Interviewer: The target is a bacterial HIT domain-containing protein: MTECIFCRIGKKEIEAETVYEDEDNMAILDIYPRAPGHTMVIPKVHRETILDAEEREIKSLFAAVKKATTIISKTLKPEGFTIGINHGKYSGQEIEHLHIHIIPRYLNDKGSPLQSVVDNKSGETVQETAAKIRKQTIINE

The starting nanobody, numbered sequentially along its chain, is: EVQLVESGGGVVQPGGSLRLSCVASRIKKRERVLAWYRQTPGNQRDWLATILPDDKKYYADSVKGRFTVSRDNAKNTVYLQMNSLRPEDTALYYCRDEITSYWGQGTLVTVSS

Structure prediction before any mutation:
Amino acid sequence: MTECIFCRIGKKEIEAETVYEDEDNMAILDIYPRAPGHTMVIPKVHRETILDAEEREIKSLFAAVKKATTIISKTLKPEGFTIGINHGKYSGQEIEHLHIHIIPRYLNDKGSPLQSVVDNKSGETVQETAAKIRKQTIINE
Amino acid sequence: EVQLVESGGGVVQPGGSLRLSCVASRIKKRERVLAWYRQTPGNQRDWLATILPDDKKYYADSVKGRFTVSRDNAKNTVYLQMNSLRPEDTALYYCRDEITSYWGQGTLVTVSS
């Protein structure tokens, strides 16, 4: 598998503007920022999404998100953050290396709440959807 | 979706030089993170060089000092200048958009003694 640019940054073959780094993770500024301080937190181990990462790696990654968010909060003092993951191509993941966006929010930044990214209403009830999901995860009959 | 077209490949003698071109089209209007790779038969594609939007350049140790990446934004083109070519540089050379992970079709370079 050909390595991606985040792997090369993790190996220090390509430089990035690092906000926070520990043994397992890096937080780097996005070179196409949507807001001042727009940051991505990446595991140094190549994982494409949360589904192929180990639970320990996910815990470590989110600890790094907290640390990076704290640094940005104290430095840039935004009004809030949108923190999220584009999982898969159709959700907007371009680089196939797991990365968590930290997007600082400011007054009049023309942004919307995270949940506004889609509007695809279902013809079934929430209860019907939940029943389908429960069949796949728990057999309790 | 990006389209990348490599050109400039050919046959060259050892010690010679060649310049490859990668023309990018159908790309959102933003500066590009473009990279050059090469592939020999039976092997994975090897990273050679990357150029960032701010014109910072990075090279694999195997080509540092011999290869130079550059960009002409007016033409949406990235170049790979290859000097002091060796037979082991014979490969199919690819351009890649490192953000979208799109590859060009490749251009063949043959360094024959």
């Amino acid at each position: 598998m050909t390595e991606c640019i985040f792997c090369r940054i993790g190996k220090k073959e390509i430089e990035a503007e690092t906000v926070y780094e520990d043994e397992d993770n890096m937080a780097i500024l996005d070179i196409y920022p949507r807001a001042p301080g727009h940051t991505m937190v990446i595991p140094k181990v190549h994982r494409e999404t949360i589904l192929d990462a180990e639970e320990r790696e996910i815990k470590s990654l989110f600890a790094a998100v907290k640390k990076a968010t704290t640094i940005i909060s104290k430095t840039l003092k935004p009004e809030g953050f949108t923190i999220g993951i584009n999982h898969g191509k159709y959700s907007g993941q371009e680089i196939e290396h797991l990365h968590i966006h930290i997007i600082p929010r400011y007054l009049n930044d023309k942004g919307s709440p995270l949940q506004s990214v889609v509007d695809n209403k279902s013809g079934e009830t929430v209860q019907e959807t939940a029943a389908k999901i429960r069949k796949q995860t728990i057999i309790n009959e | 979706e990006v389209q990348l077209v490599e050109s400039g490949g050919g046959v060259v003698q050892p010690g010679g030089s060649l310049r490859l071109s990668c023309v990018a089209s159908r790309i959102k209007k933003r500066e590009r993170v473009l990279a050059w790779y090469r592939q020999t038969p039976g092997n994975q594609r090897d990273w050679l060089a990357t150029i960032l939007p701010d014109d910072k350049k990075y090279y694999a140790d195997s080509v540092k000092g011999r290869f130079t990446v550059s960009r002409d934004n007016a033409k949406n083109t990235v170049y790979l200048q290859m000097n002091s070519l060796r037979p082991e540089d014979t490969a199919l050379y690819y351009c890649r958009d490192e953000i979208t992970s799109y590859w060009g079709q490749g251009t063949l370079v043959t360094v024959s003694s």

Designer: All structures and outcomes here are model predictions, untested by experiment.

Interviewer: What happens with R32→K in the binder's CDR1, plus S101→A and Y102→R in CDR3?

Designer: Predicted affinity falls. K32 makes a backbone hydrogen bond to target Y32, which the arginine only grazed, but positions 101 and 102 lose their light contacts with target E94 and K89. The three effects can't be separated, and the starting design remains the running best.

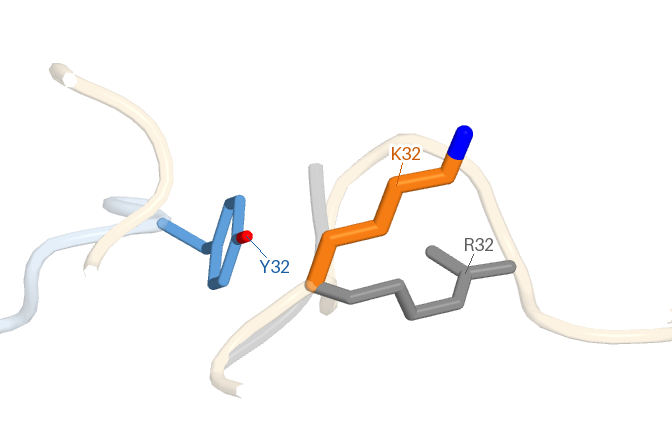
R32→K beside target Y32, with the old side chain gray, the new one orange and target residues blue. The close-ups each come from a single predicted structure, whose polar contacts are dashed; the text goes by what most predictions agree on, which may be fewer bonds.

Interviewer: How about T50→V in CDR2 with R96→V in CDR3?

Designer: The calculation disfavors this mutant. V50 rests against target I14 as the threonine did, but V96 loses the arginine's hydrogen bond to the backbone of target E3. Valine is short and has no side-chain donor, so that loss is the likelier cause.

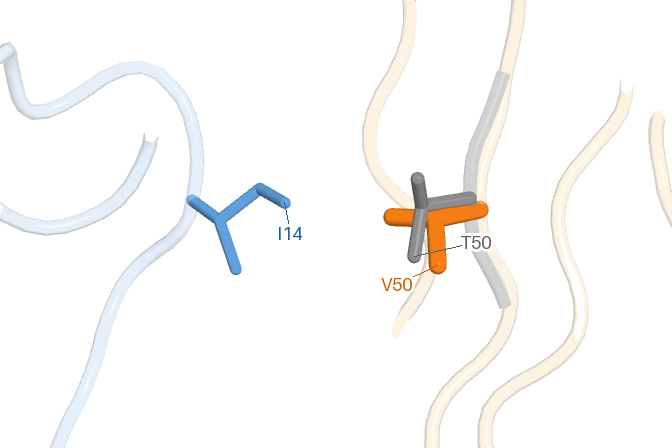
T50→V next to target I14.

Interviewer: And L52→P with P53→A, neighbors in CDR2?

Designer: They come out far behind in the prediction. Originally L52 lies against target I14 and P53 against target I31, both hydrophobic pairings. The mutant has no reliable placement, so its contacts are unknown. Shifting a proline by one position may reshape the loop.

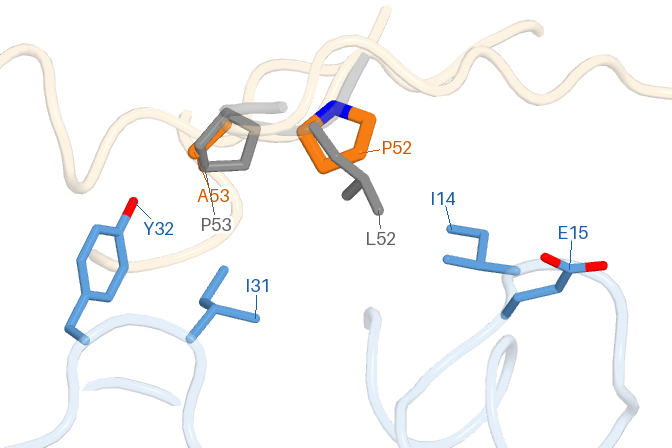
L52→P and P53→A, overlaid on the earlier pose, with target I14, E15, I31 and Y32.

Interviewer: What does V33→A in CDR1 do alongside P53→T?

Designer: The pair is predicted to weaken binding greatly, and the model can't settle on a pose. V33 had brushed target I5, I31 and Y32, while P53 sat against I31. A smaller residue and a more polar one could both suit this nonpolar patch poorly.

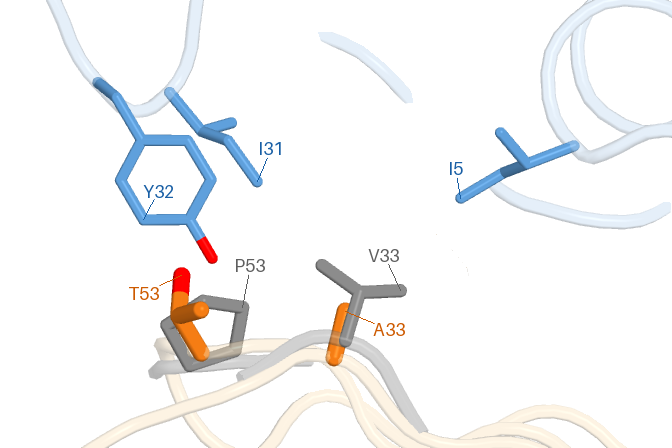
V33→A and P53→T, superimposed on the earlier pose, near target I5, I31 and Y32.

Interviewer: What about Y58→F in CDR2 and I99→R in CDR3?

Designer: Predicted affinity falls sharply. F58 keeps the contacts with target I14 and E15. R99 retains the backbone hydrogen bond to target I95 and forms a salt bridge with E94, but gives up the isoleucine's packing against target Y32. Elsewhere, binder E31 gains contact with that tyrosine, and binder Y37 hydrogen-bonds to target R8. I suspect the new polar bonds can't make up for a lost hydrophobic fit at 99.

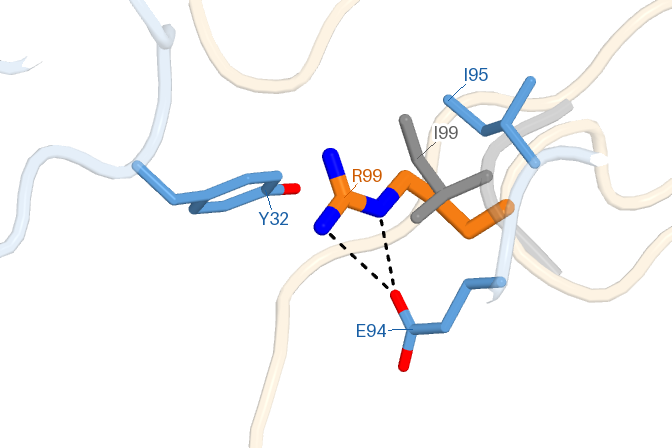
I99→R among target Y32, E94 and I95.

Interviewer: How does the binder fare with P53→G, I99→L and S101→N?

Designer: It comes out behind in the prediction. G53 has no side chain to reach target I31. L99 still meets target Y32 but loses E94 and the backbone bond to I95, while N101 only skims target E94 and E96. Either loss might explain it, and the starting design stays the running best.

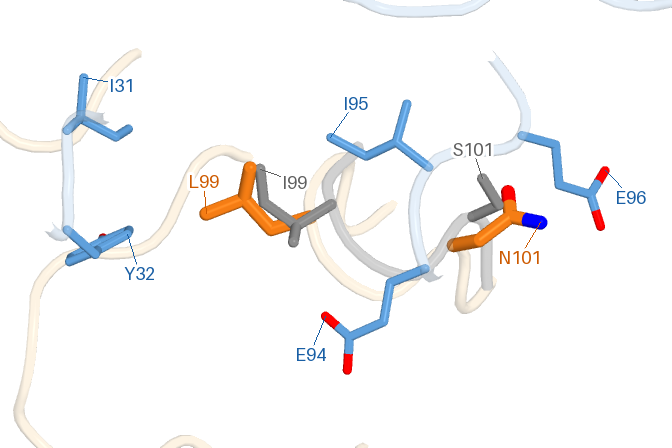
I99→L and S101→N with target I31, Y32, E94, I95 and E96.

Interviewer: What comes of K28→S and L34→M, both in CDR1?

Designer: This mutant is favored by the calculation and becomes the running best, so both changes carry forward. Neither position holds a steady contact with the target before or after, so contacts don't explain the gain. An effect on the loop's shape is possible.

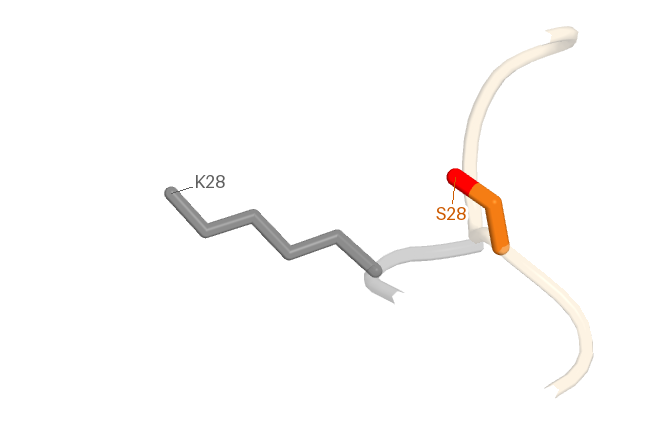
K28→S, with the old binder overlaid on the new pose and no target residue near enough to draw.

Interviewer: And T50→A with Y58→R in CDR2?

Designer: They are predicted to destabilize the complex severely, leaving no dependable pose. In the running best, T50 and Y58 both press on target I14, and Y58 also packs against and hydrogen-bonds to target E15. Arginine might seem a match for that glutamate, but the two changes probably strip I14 of its nonpolar cover.

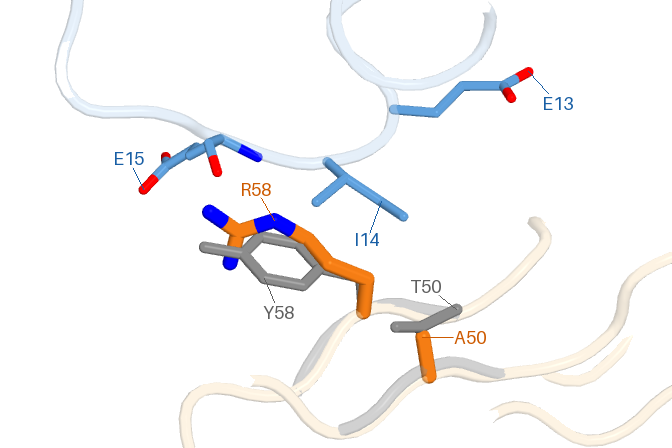
T50→A and Y58→R, placed on the earlier pose, beside target E13, I14 and E15.

Interviewer: What about E31→M in CDR1 with S101→D in CDR3?

Designer: Predicted affinity falls. M31 keeps the backbone hydrogen bond to target Y32, and binder Y37 gains a hydrogen bond to target R8. D101 loses the serine's faint contact with target E94. Repulsion between those two acids is plausible, though the methionine could also be responsible.

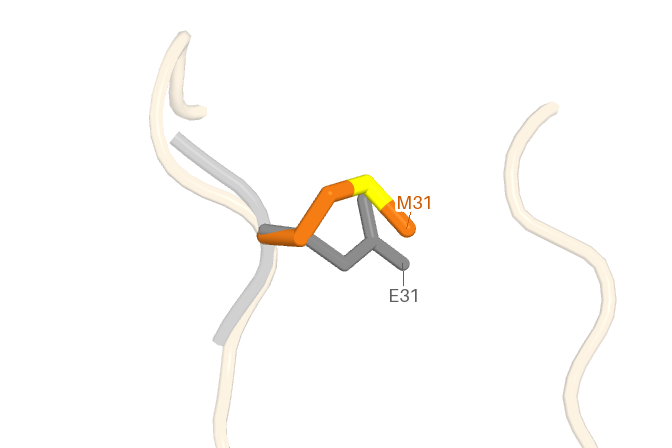
E31→M, with no target residue close enough to show.

Interviewer: What happens with R32→P in CDR1 and T100→K in CDR3?

Designer: The pair is predicted to strengthen binding, giving a new running best. P32 grazes target Y32 as the arginine did. K100 lies along target E94 and forms a salt bridge, where threonine hardly reached it. Meanwhile, binder E98 stops packing against target I5, and binder I99 against target Y32. The charge pairing could help, but so could proline stiffening CDR1.

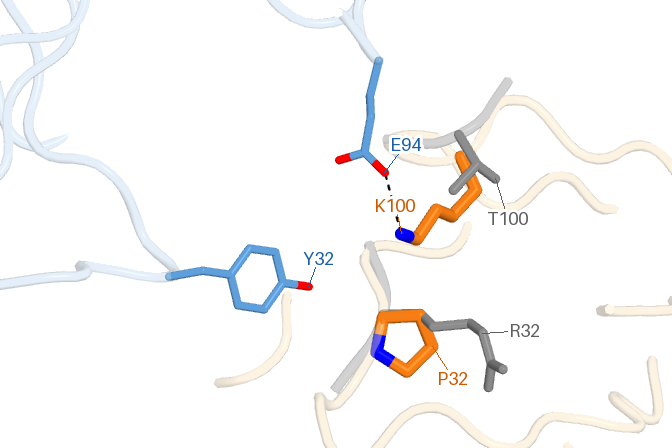
R32→P and T100→K with target Y32 and E94.

Interviewer: How do Y58→F, E98→D and S101→G do together?

Designer: They come out ahead in the prediction, and all three join the running best. F58 keeps the ring against target I14 and E15. Position 98 trades a light touch on target R8 for light touches on E3 and I5, G101 loses contact with target E94, and binder R96 gains packing against target E3. No single change can take the credit, but Y58→F appearing here points to I99→R as the trouble in their earlier pairing.

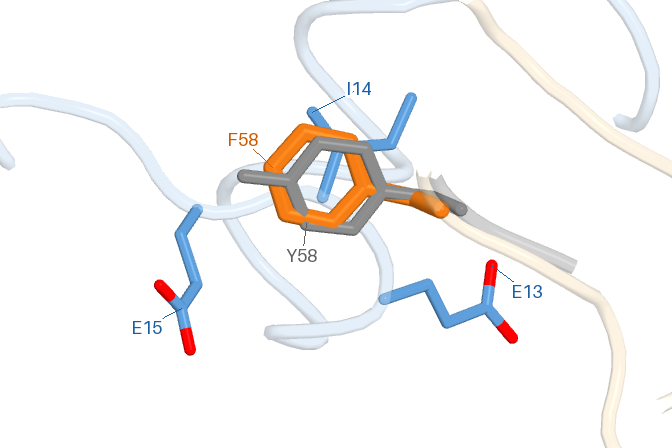
Y58→F beside target E13, I14 and E15.

Interviewer: And D54→G with K56→R in CDR2?

Designer: Predicted affinity is about unchanged, so the running best stands. Position 54 has no lasting target contact either way, and R56 forms a salt bridge with target E17 just as the lysine does. Either positive side chain seems to serve.

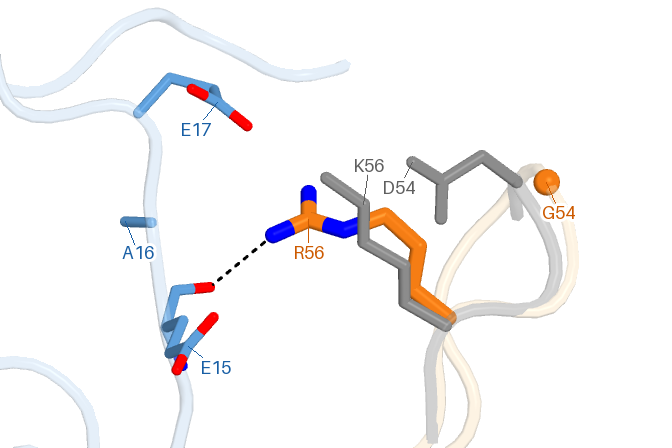
D54→G and K56→R near target E15, A16 and E17.

Interviewer: What about E31→F in CDR1 and F58→A in CDR2?

Designer: The calculation strongly disfavors this mutant. F31 preserves the backbone bond to target Y32, and A58 still touches target I14 but loses E15. Binder Y37 and R96 also lose their packing on target E3, along with R96's hydrogen bond. Removing the ring may let the binder shift, although the bulky F31 could contribute.

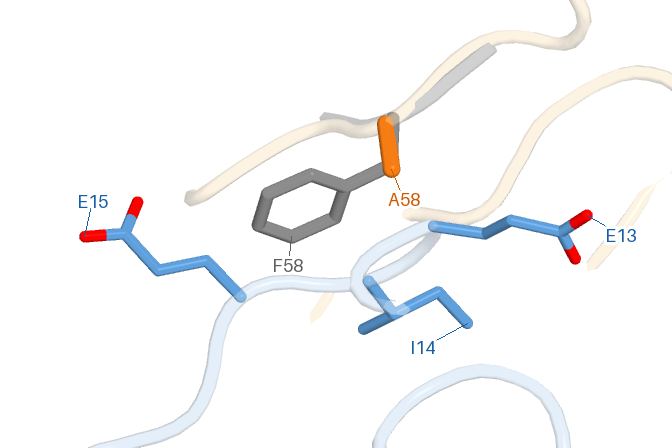
F58→A with target E13, I14 and E15.

Interviewer: What does K57→A in CDR2 do with K100→T in CDR3?

Designer: The prediction comes out roughly level, and the running best stays. Position 57 has no steady target contact before or after. T100 gives up the packing and salt bridge with target E94, barely reaching it. Unless A57 compensates, that bridge adds little, which suggests P32 mattered more in the earlier gain.

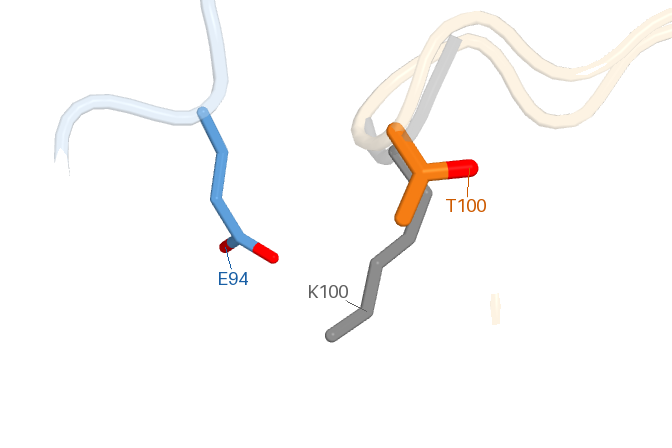
K100→T next to target E94.

Interviewer: And P32→R in CDR1 with K56→R and F58→Y in CDR2?

Designer: This mutant is predicted to weaken binding. R32 still grazes target Y32, R56 pairs with target E17, and Y58 lies against target I14 and E15. However, binder R30 loses its salt bridge with target E94. Since K56→R looked harmless before, the reversals at 32 and 58 are the likelier causes, perhaps because proline helps position R30.

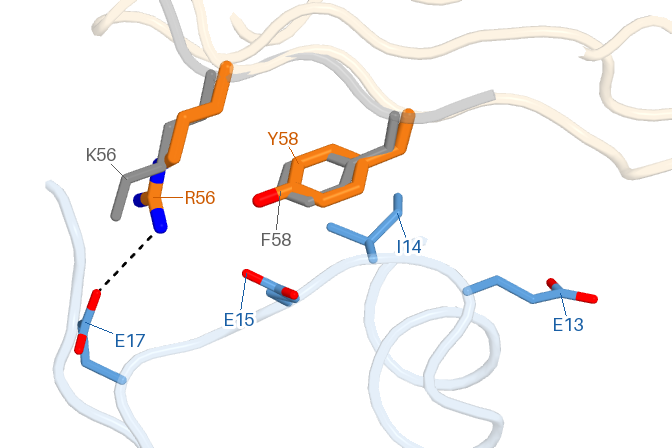
K56→R and F58→Y with target E13, I14, E15 and E17.

Interviewer: Which design is best overall?

Designer: The one carrying K28→S, R32→P, L34→M, Y58→F, E98→D, T100→K and S101→G. It comes out far ahead of the start in the prediction, with a confidently modelled interface: EVQLVESGGGVVQPGGSLRLSCVASRISKREPVMAWYRQTPGNQRDWLATILPDDKKFYADSVKGRFTVSRDNAKNTVYLQMNSLRPEDTALYYCRDDIKGYWGQGTLVTVSS

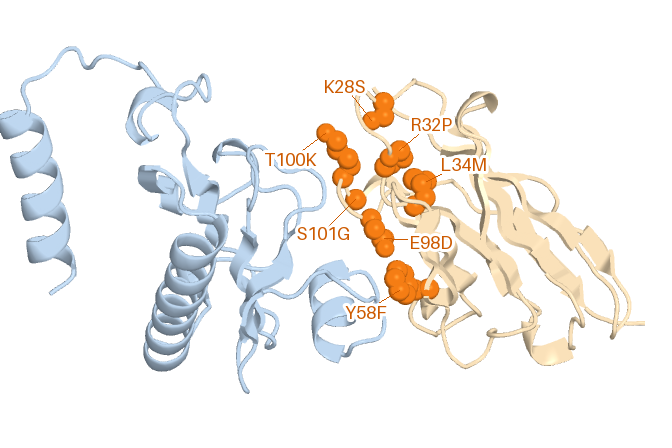
The whole final complex, with the target pale blue, the binder pale orange and side chains that differ from the start as orange spheres.

Interviewer: What does this target want from a binder?

Designer: The predictions favor nonpolar cover for its exposed hydrophobic loop residues. Binder W47, T50 and F58 surround target I14, with an aromatic ring preferred at 58. Binder P53 meets target I31 and Y32, and I99 rests against target E94 and I95. Binder R30 and the backbone of E31 also hold target Y32, and proline appears preferable at binder position 32.

Around these patches, the predictions favor positive side chains facing the target's glutamates: binder R30 toward E94, lysine or arginine at 56 toward E17, and R96 bonding to the backbone of E3, which binder Y37 and W103 also contact. The extra salt bridge from K100 seems optional.

They argue against replacing P53 or R96, removing the ring at 58, or swapping I99 for arginine or even leucine. Those changes all came with others, so each warning is an inference, but the pattern favors preserving packing over adding charge pairs.